Mutating a helical minibinder against a DUF1579 protein

The surface covered by the binder was a stretch of β-strands and neighbouring loops, rich in tryptophan and proline, with a few charged side chains among them. It belonged to a DUF1579 domain-containing protein from Undibacterium, and the binder was a 76-residue, three-helix miniprotein. Every structure and binding effect described here came from prediction, and none was measured.

Target sequence: MAGIFSNFVGQWEGRNRLFLSWPTPSEFLSDTRLTVTELADGSLLQLNYDWSHEGKPQQGILLLAYDAEKNSATASWGDSWHASKKLLPSSGAIGDDGLVNLLGSFEAPPDPDWGWRILLKPVSGSEMQIAMYVIPPGEEEQEAVTANYRRLPG

Starting binder: DKKKLIFKKLEELKEELKKLLKKVKDKDIPFNFETLVKLRRLFKDFEKLLEEYGDDEDFAEKALEALDEFRQFFFQ

Modelled complex:
Amino acid sequence: MAGIFSNFVGQWEGRNRLFLSWPTPSEFLSDTRLTVTELADGSLLQLNYDWSHEGKPQQGILLLAYDAEKNSATASWGDSWHASKKLLPSSGAIGDDGLVNLLGSFEAPPDPDWGWRILLKPVSGSEMQIAMYVIPPGEEEQEAVTANYRRLPG
Amino acid sequence: DKKKLIFKKLEELKEELKKLLKKVKDKDIPFNFETLVKLRRLFKDFEKLLEEYGDDEDFAEKALEALDEFRQFFFQ
């Protein structure tokens, strides 16, 4: 009856927390709005969001494809601040609780590739979270983004 | 010899960081995640030199001074 993404589809508003570790650990808060659209009978999901940083508007897009037979998710992510002028690929799976867990990487020469994890968490019918982690080469993953959303009326 | 090479590496890192920060200040490049990754690499390079040669008081003083100078860039 309901598709695997039904807890994500809709209009959302919330608070975006950007975490930076250099040169001093810092947290930046901004308002965010998110639209989640299901396409192709639930095999495609499109997330479009805005946020801001230091007074400058920012936008992002996450396009996700899901193969239910293999429980295989693939995605491409673009964000005006995090991944400007690029789409960053990732892949993963969806857990029994609906948690989407995507892991990808990006180039940062002369370093080896850095890791990037994106989690979509279906907290409830009226709440969801997007969390992101950065994984510098040879290090444990570090918190980068936490966006908490409440579903808009209607 | 060895000490001269270490101080040369320190001066090269200071110059590289100075050039990057000037480009950001002059708005020649944006202050975004890509810029932060570059800054982090430079800071890690400074920390690595301090771990290897920080027992030398002259070196440690110069390295820490440079790090403090660039840290203040973010709090201005």
């Amino acid at each position: 009856m309901a598709g695997i993404f039904s807890n994500f589809v809709g209009q959302w508003e919330g608070r975006n927390r950007l975490f930076l570790s250099w040169p001093t650990p810092s947290e930046f808060l901004s308002d965010t709005r998110l639209t989640v659209t299901e396409l192709a009978d639930g095999s495609l999901l499109q997330l479009n969001y805005d946020w801001s940083h230091e007074g400058k508007p920012q936008q992002g897009i996450l396009l996700l494809a899901y193969d239910a037979e293999k429980n295989s998710a693939t995605a491409s992510w673009g964000d005006s601040w995090h991944a400007s002028k690029k789409l960053l690929p990732s892949s993963g799976a969806i857990g029994d609780d609906g948690l989407v867990n995507l892991l990808g990487s990006f180039e940062a020469p002369p370093d080896p590739d850095w890791g990037w994890r994106i989690l979509l968490k279906p907290v409830s019918g009226s709440e969801m979270q997007i969390a992101m982690y950065v994984i510098p080469p040879g290090e444990e993953e570090q918190e980068a983004v936490t966006a908490n959303y409440r579903r808009l009326p209607g | 010899d060895k000490k001269k090479l270490i101080f040369k590496k320190l001066e090269e890192l200071k110059e590289e960081l100075k050039k990057l920060l000037k480009k950001v200040k002059d708005k020649d490049i944006p202050f975004n995640f890509e810029t932060l990754v570059k800054l982090r690499r430079l800071f890690k390079d400074f920390e690595k030199l301090l771990e290897e040669y920080g027992d030398d008081e002259d070196f440690a003083e110069k390295a820490l001074e440079a790090l403090d100078e660039f840290r203040q860039f973010f709090f201005q």

The binder engaged mainly through helix 2 and the loop before it. Its F31, N32 and F33 gathered around the target's W81, its V37 and R40 met the target's W114, and helix 3 reached the target's P23 and T24. Each mutant was made from the baseline, the best design up to that point, and compared with it. Mutations always refer to the binder.

The first mutant combined R41F and F75Y. R41 had rested against the target's P110 and formed a salt bridge with its D111, while F75 had touched its T24. The pair was predicted to destabilize the complex, and the baseline stayed. The mutant could not be placed reliably on the target, so its contacts offered no explanation, although a phenyl ring may have been a poor partner for that acidic loop.

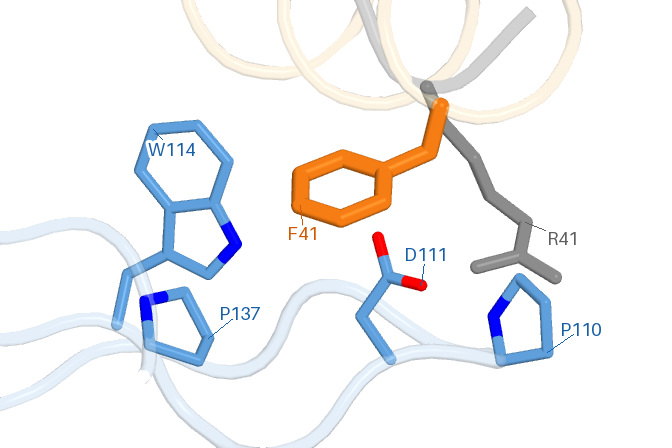
R41F near the target's P110, D111 and W114, with the old side chain gray, the new one orange and target residues blue, as in all close-ups. Throughout, dashed lines are the polar contacts of just the one model drawn; the discussion ignores those that don't recur across predictions.

Next came L36M, V37A and R41S. L36 had touched the target's L20 and W81, V37 its W114, and R41 its P110 and D111. Computed binding rose sharply, and this became the baseline. The binder shifted, bringing M36 against the target's W22 and W114 and A37 against its F106 and W114, while S41 hydrogen-bonded to the target backbone at A108 and P109. The binder's N32 took over from F31 and F33 in bonding to the backbone of the target's W81. Smaller side chains at 37 and 41 probably let the helix settle closer, though no mutation was isolated.

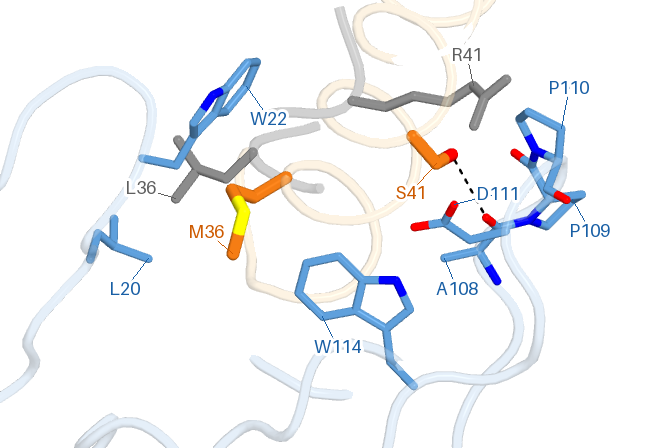
R41S and L36M with the target's W22, W114 and A108 to D111.

F31Y and F33H altered two aromatics. F31 had touched the target's P23, and F33 had sat among its L18, L20, W81, H82, W116, V134 and A144. The mutant was predicted to stabilize the complex and was carried forward. Y31 lay against the target's L20 and hydrogen-bonded to its W22 backbone; H33 bonded to its F19 backbone while staying against L20, W116, V134 and A144. Both rings apparently gained a polar anchor while still covering hydrophobic surface.

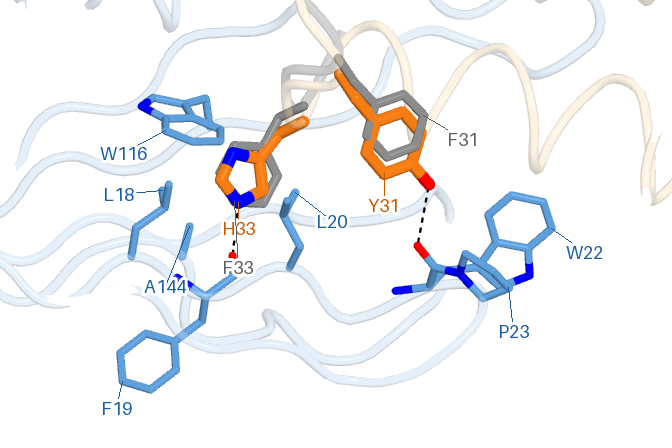
F33H and F31Y beside the target's F19, L20, W22 and W116.

L39M and R40P fell within helix 2. L39 had touched the target's W22, and R40 had lain along its W22, W114 and P136 and paired with its E139. Computed binding dropped steeply, and the mutant was discarded. No dependable binding arrangement emerged. Proline, which lacks the amide hydrogen a helix needs, was the likelier culprit.

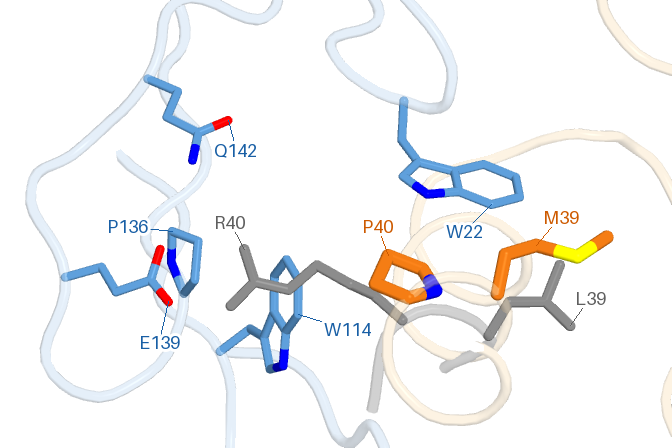
R40P and L39M near the target's W22, W114, P136 and E139.

P30L, Y31W and S41N were tried together. P30 had touched the target's W81, Y31 its L20 and W22, and S41 had bonded to its backbone at A108 and D111. They were predicted to destabilize the complex greatly and were dropped. L30 still met W81, and N41 still bonded to the target loop, but W31 lost the backbone bond to W22, and the binder's N32 lost one to the target's H82. Extra bulk may have disturbed the fit of the binder's loop.

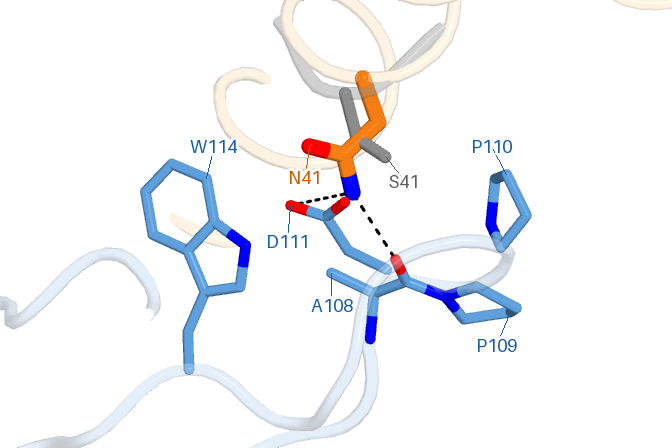
S41N against the target's A108, P109, P110 and D111.

E34I and K38I removed two charges. E34 had paired with the target's K86 and touched its F106, and K38 had rested on its A108. Computed binding hardly moved, so the baseline stood. The isoleucines kept the F106 and A108 contacts, suggesting that the salt bridge was dispensable, or offset by hydrophobic packing.

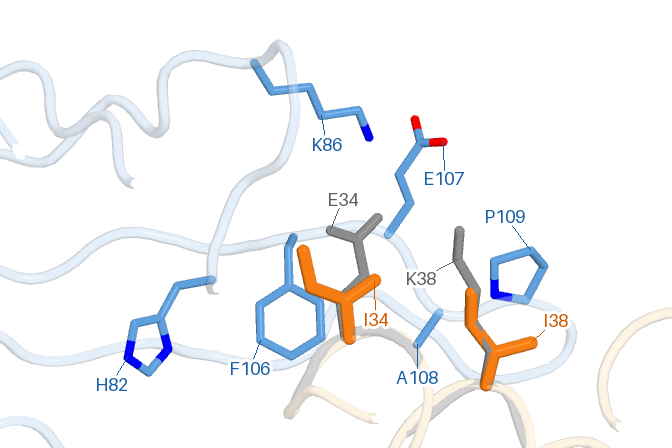
E34I and K38I with the target's K86, F106 and A108.

E34D shortened that same partner of the target's K86 and F106, and F75H replaced a ring lying on its P23 and T24. Predicted stability was about unchanged, and neither was kept. D34 preserved both interactions, whereas H75 made no lasting contact, so the end of helix 3 seemed to contribute little.

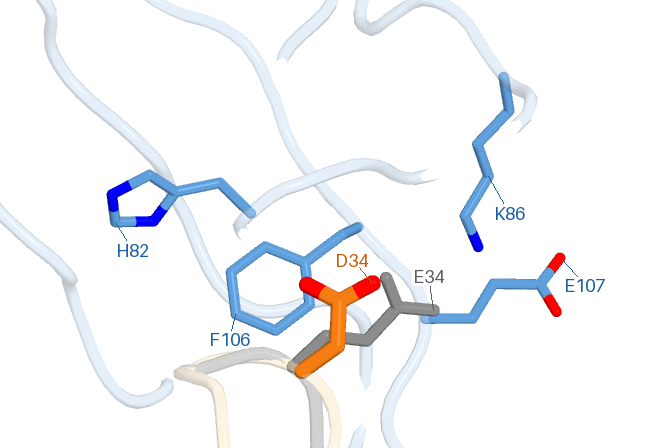
E34D beside the target's K86 and F106.

Another mutant carried H33D, R40Y and A63S. H33 had bonded to the target's F19 backbone amid hydrophobic residues, R40 had spanned its W22, W114, P136 and E139, and A63 had no regular target contact. Computed binding fell a long way, leaving the baseline in place. D33 bonded to the target's H82 and still touched W116, but gave up F19, L20, V134 and A144. Y40 kept both tryptophans and hydrogen-bonded to E139, and S63 stayed off the interface. A carboxylate in the greasy site at 33 was the most plausible cause.

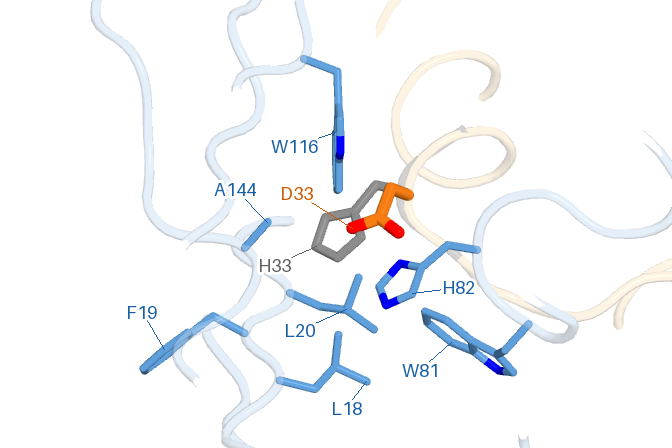
H33D among the target's F19, L20, H82, W116 and A144.

R40L and D45Y followed, replacing the arginine that joined the target's tryptophans to its E139 and an aspartate touching its P110. This pair was predicted to stabilize the complex and became the baseline. L40 kept W22 and W114 without the salt bridge, Y45 lay against P110, and the binder's S41 gained a bond to the target's D111. Leucine probably supplied the packing that mattered, while tyrosine offered proline a ring and removed a negative charge near D111. Their shares could not be separated.

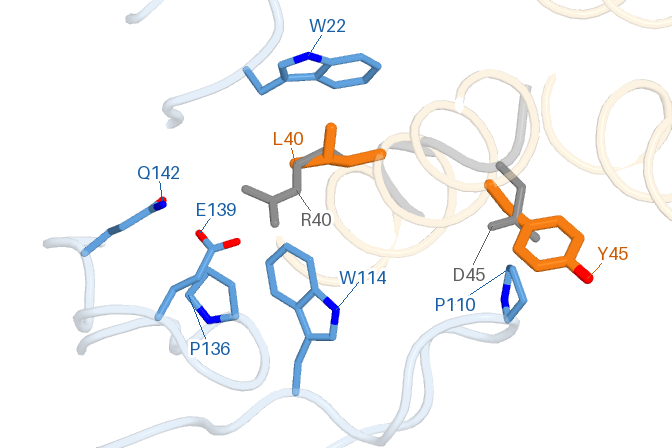
R40L and D45Y with the target's W22, P110, W114 and E139.

In the N32D and L42S mutant, the outgoing asparagine had bonded to the target backbone at W81 and H82, and the leucine had covered its P110. Computed binding went down, and both were set aside. D32 still touched W81 but bonded to the target's A83 backbone instead, and S42 only grazed P109 and P110. Losing either the amide's bonds or the leucine's cover could have been responsible.

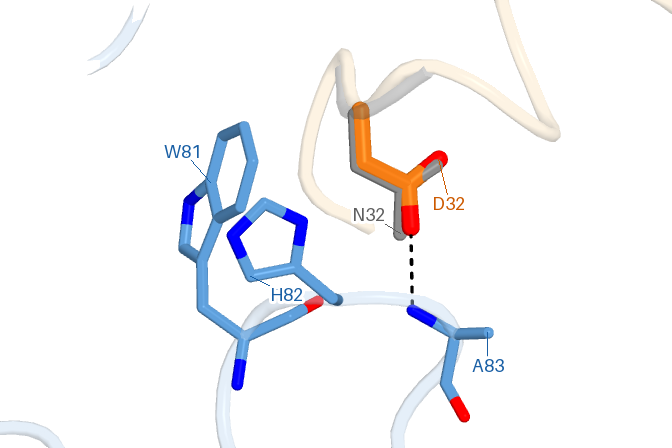
N32D beside the target's W81, H82 and A83.

L13V and L20M changed two leucines in the binder's helix 1, neither in sustained contact with the target. They were predicted to destabilize the complex and were not kept. The new residues also stayed clear, but the binder's M36 lost the target's S21, and its F70 lost the target's W22. The contacts gave no direct explanation; altered packing within the bundle was one possibility.

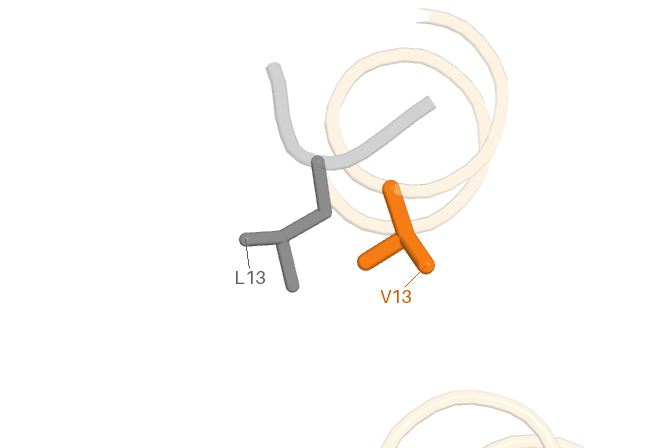
L13V, with no target residue close enough to draw.

N32R and E34F exchanged the amide bonded to the target's W81 and H82 and the acid beside its K86 and F106. Computed binding declined, and the baseline held. R32 touched W81 and H82 and bonded to the target's S84, while F34 spread over its H82, A83, F106 and W116. The broader contact apparently did not repay the loss of N32's backbone bonds, or the added bulk fitted poorly.

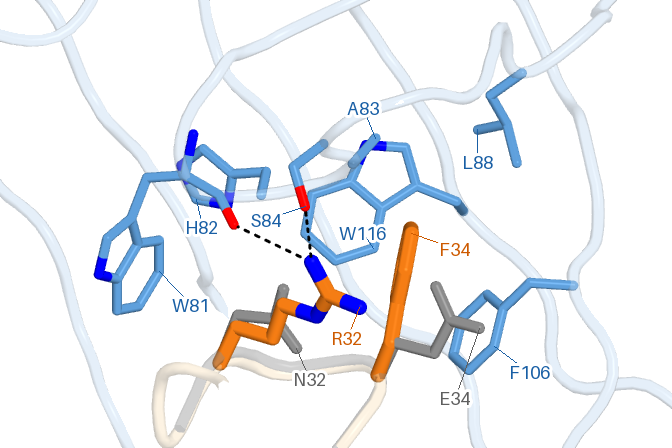
E34F and N32R near the target's W81, H82, S84, F106 and W116.

M36Q was paired with L42S. M36 had lain against the target's S21 and W22, and L42 against its P110. The predicted destabilization was large, and the mutant was rejected. Both polar replacements merely brushed the target, and the binder's L39 and F43 came off the target's W22. Glutamine probably loosened the hydrophobic cluster around that tryptophan.

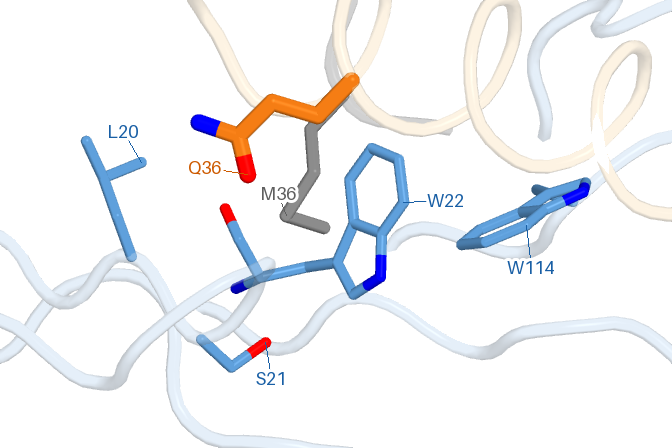
M36Q near the target's L20, S21 and W22.

M36I and F43Y changed two residues that had touched the target's W22, with M36 also reaching its S21. Computed binding went down, so neither was adopted. I36 retained only W22, Y43 made no consistent contact, and the binder's L39 lost W22 as well. A β-branched side chain or an added hydroxyl may have been enough to upset the cluster.

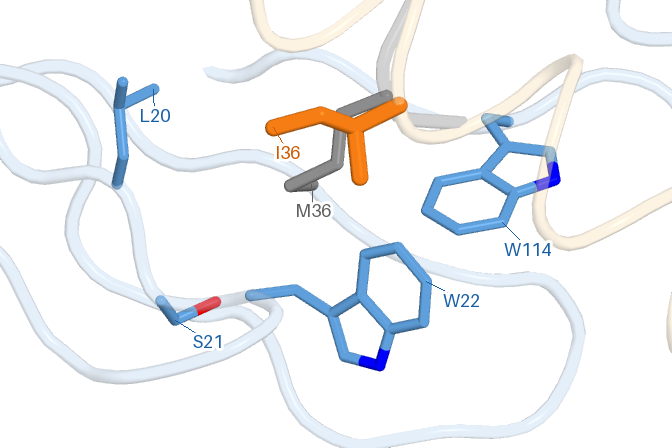
M36I with the target's L20, S21, W22 and W114.

E15A, L42S and K44R came together. E15 had been off the interface, L42 on the target's P110, and K44 paired with its D111. The combination was predicted to destabilize the complex and was left behind. A15 remained uninvolved, R44 switched to the target's E139, and S42 again scarcely reached the prolines. Every mutant containing L42S had lost ground, which implicated it without isolating it.

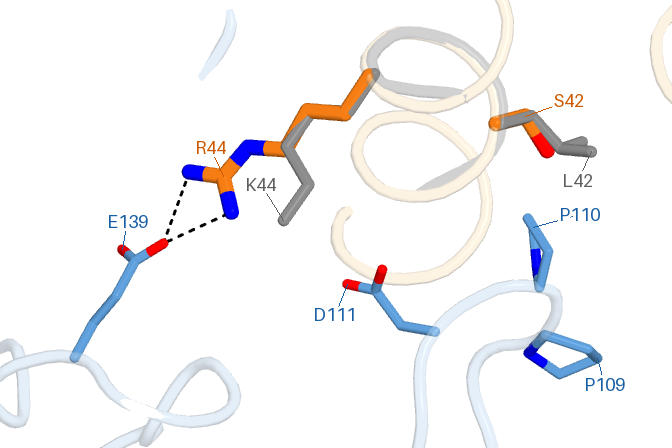
K44R and L42S near the target's P109, P110, D111 and E139.

Y31F and F43N replaced the tyrosine that touched the target's L20 and bonded to its W22 backbone, and a phenylalanine against W22. Computed binding decreased, and the baseline was retained. F31 touched W22 without the hydrogen bond, N43 sat clear of the target, and the binder's L39 and L40 lost W22 and W114 respectively. Both the hydroxyl at 31 and the ring at 43 may have mattered.

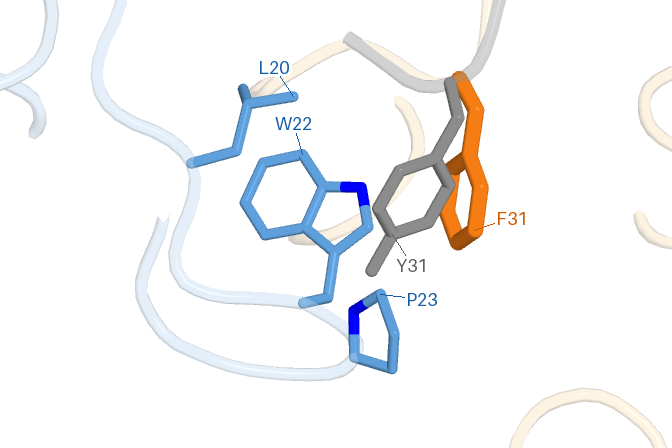
Y31F beside the target's L20, W22 and P23.

E34K and F43I altered the partner of the target's K86 and F106 and, again, the ring on its W22. They were predicted to destabilize the complex and were not carried forward. K34 kept F106 but lost the salt bridge, I43 still touched W22, and the binder's F74 lost that tryptophan. Since E34I had been tolerated, repulsion from K86 or poorer packing around W22 seemed likelier than the missing bridge alone.

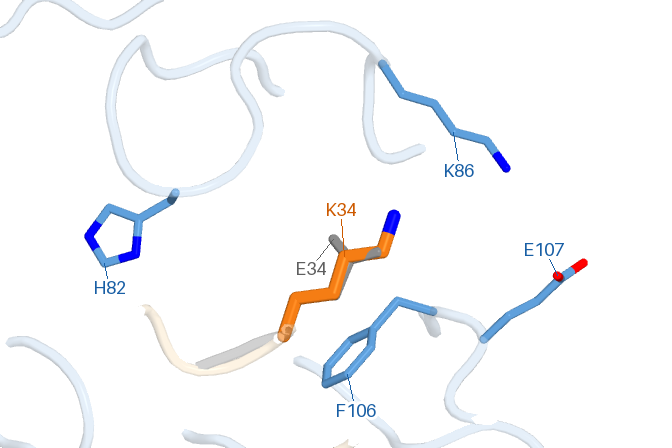
E34K near the target's K86 and F106.

The best design overall was the baseline reached with R40L and D45Y, which also carried F31Y, F33H, L36M, V37A and R41S. Its computed binding was far above that of the start, and its interface was predicted with confidence.

Final binder: DKKKLIFKKLEELKEELKKLLKKVKDKDIPYNHETMAKLLSLFKYFEKLLEEYGDDEDFAEKALEALDEFRQFFFQ

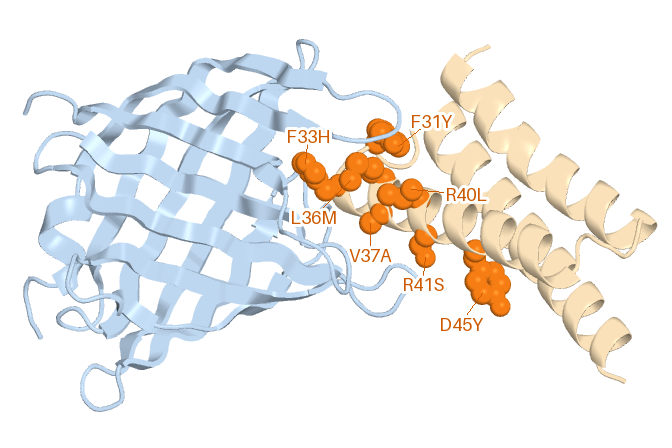
The final complex, with the target pale blue, the binder pale orange and side chains that differ from the start as orange spheres.

The predictions favored hydrophobic cover for the target's W22 from the binder's M36, L39, L40 and F43, backed by F70 and F74, with a small A37 against the target's F106 and W114. They favored polar groups able to reach target backbone: Y31 to W22, N32 to W81 and H82, H33 to F19, and a compact S41 to A108 and D111. The target's P110 was best covered by the binder's L42 and Y45. Salt bridges from positions 34 and 40 appeared expendable, as did the ring at 75. With the caveat that mutations always came in groups, the predictions argued against proline in helix 2, acids at 32 or 33, lysine at 34, polar residues at 36, 42 or 43, bulkier residues at 31 or 41, and changes to the leucines of helix 1.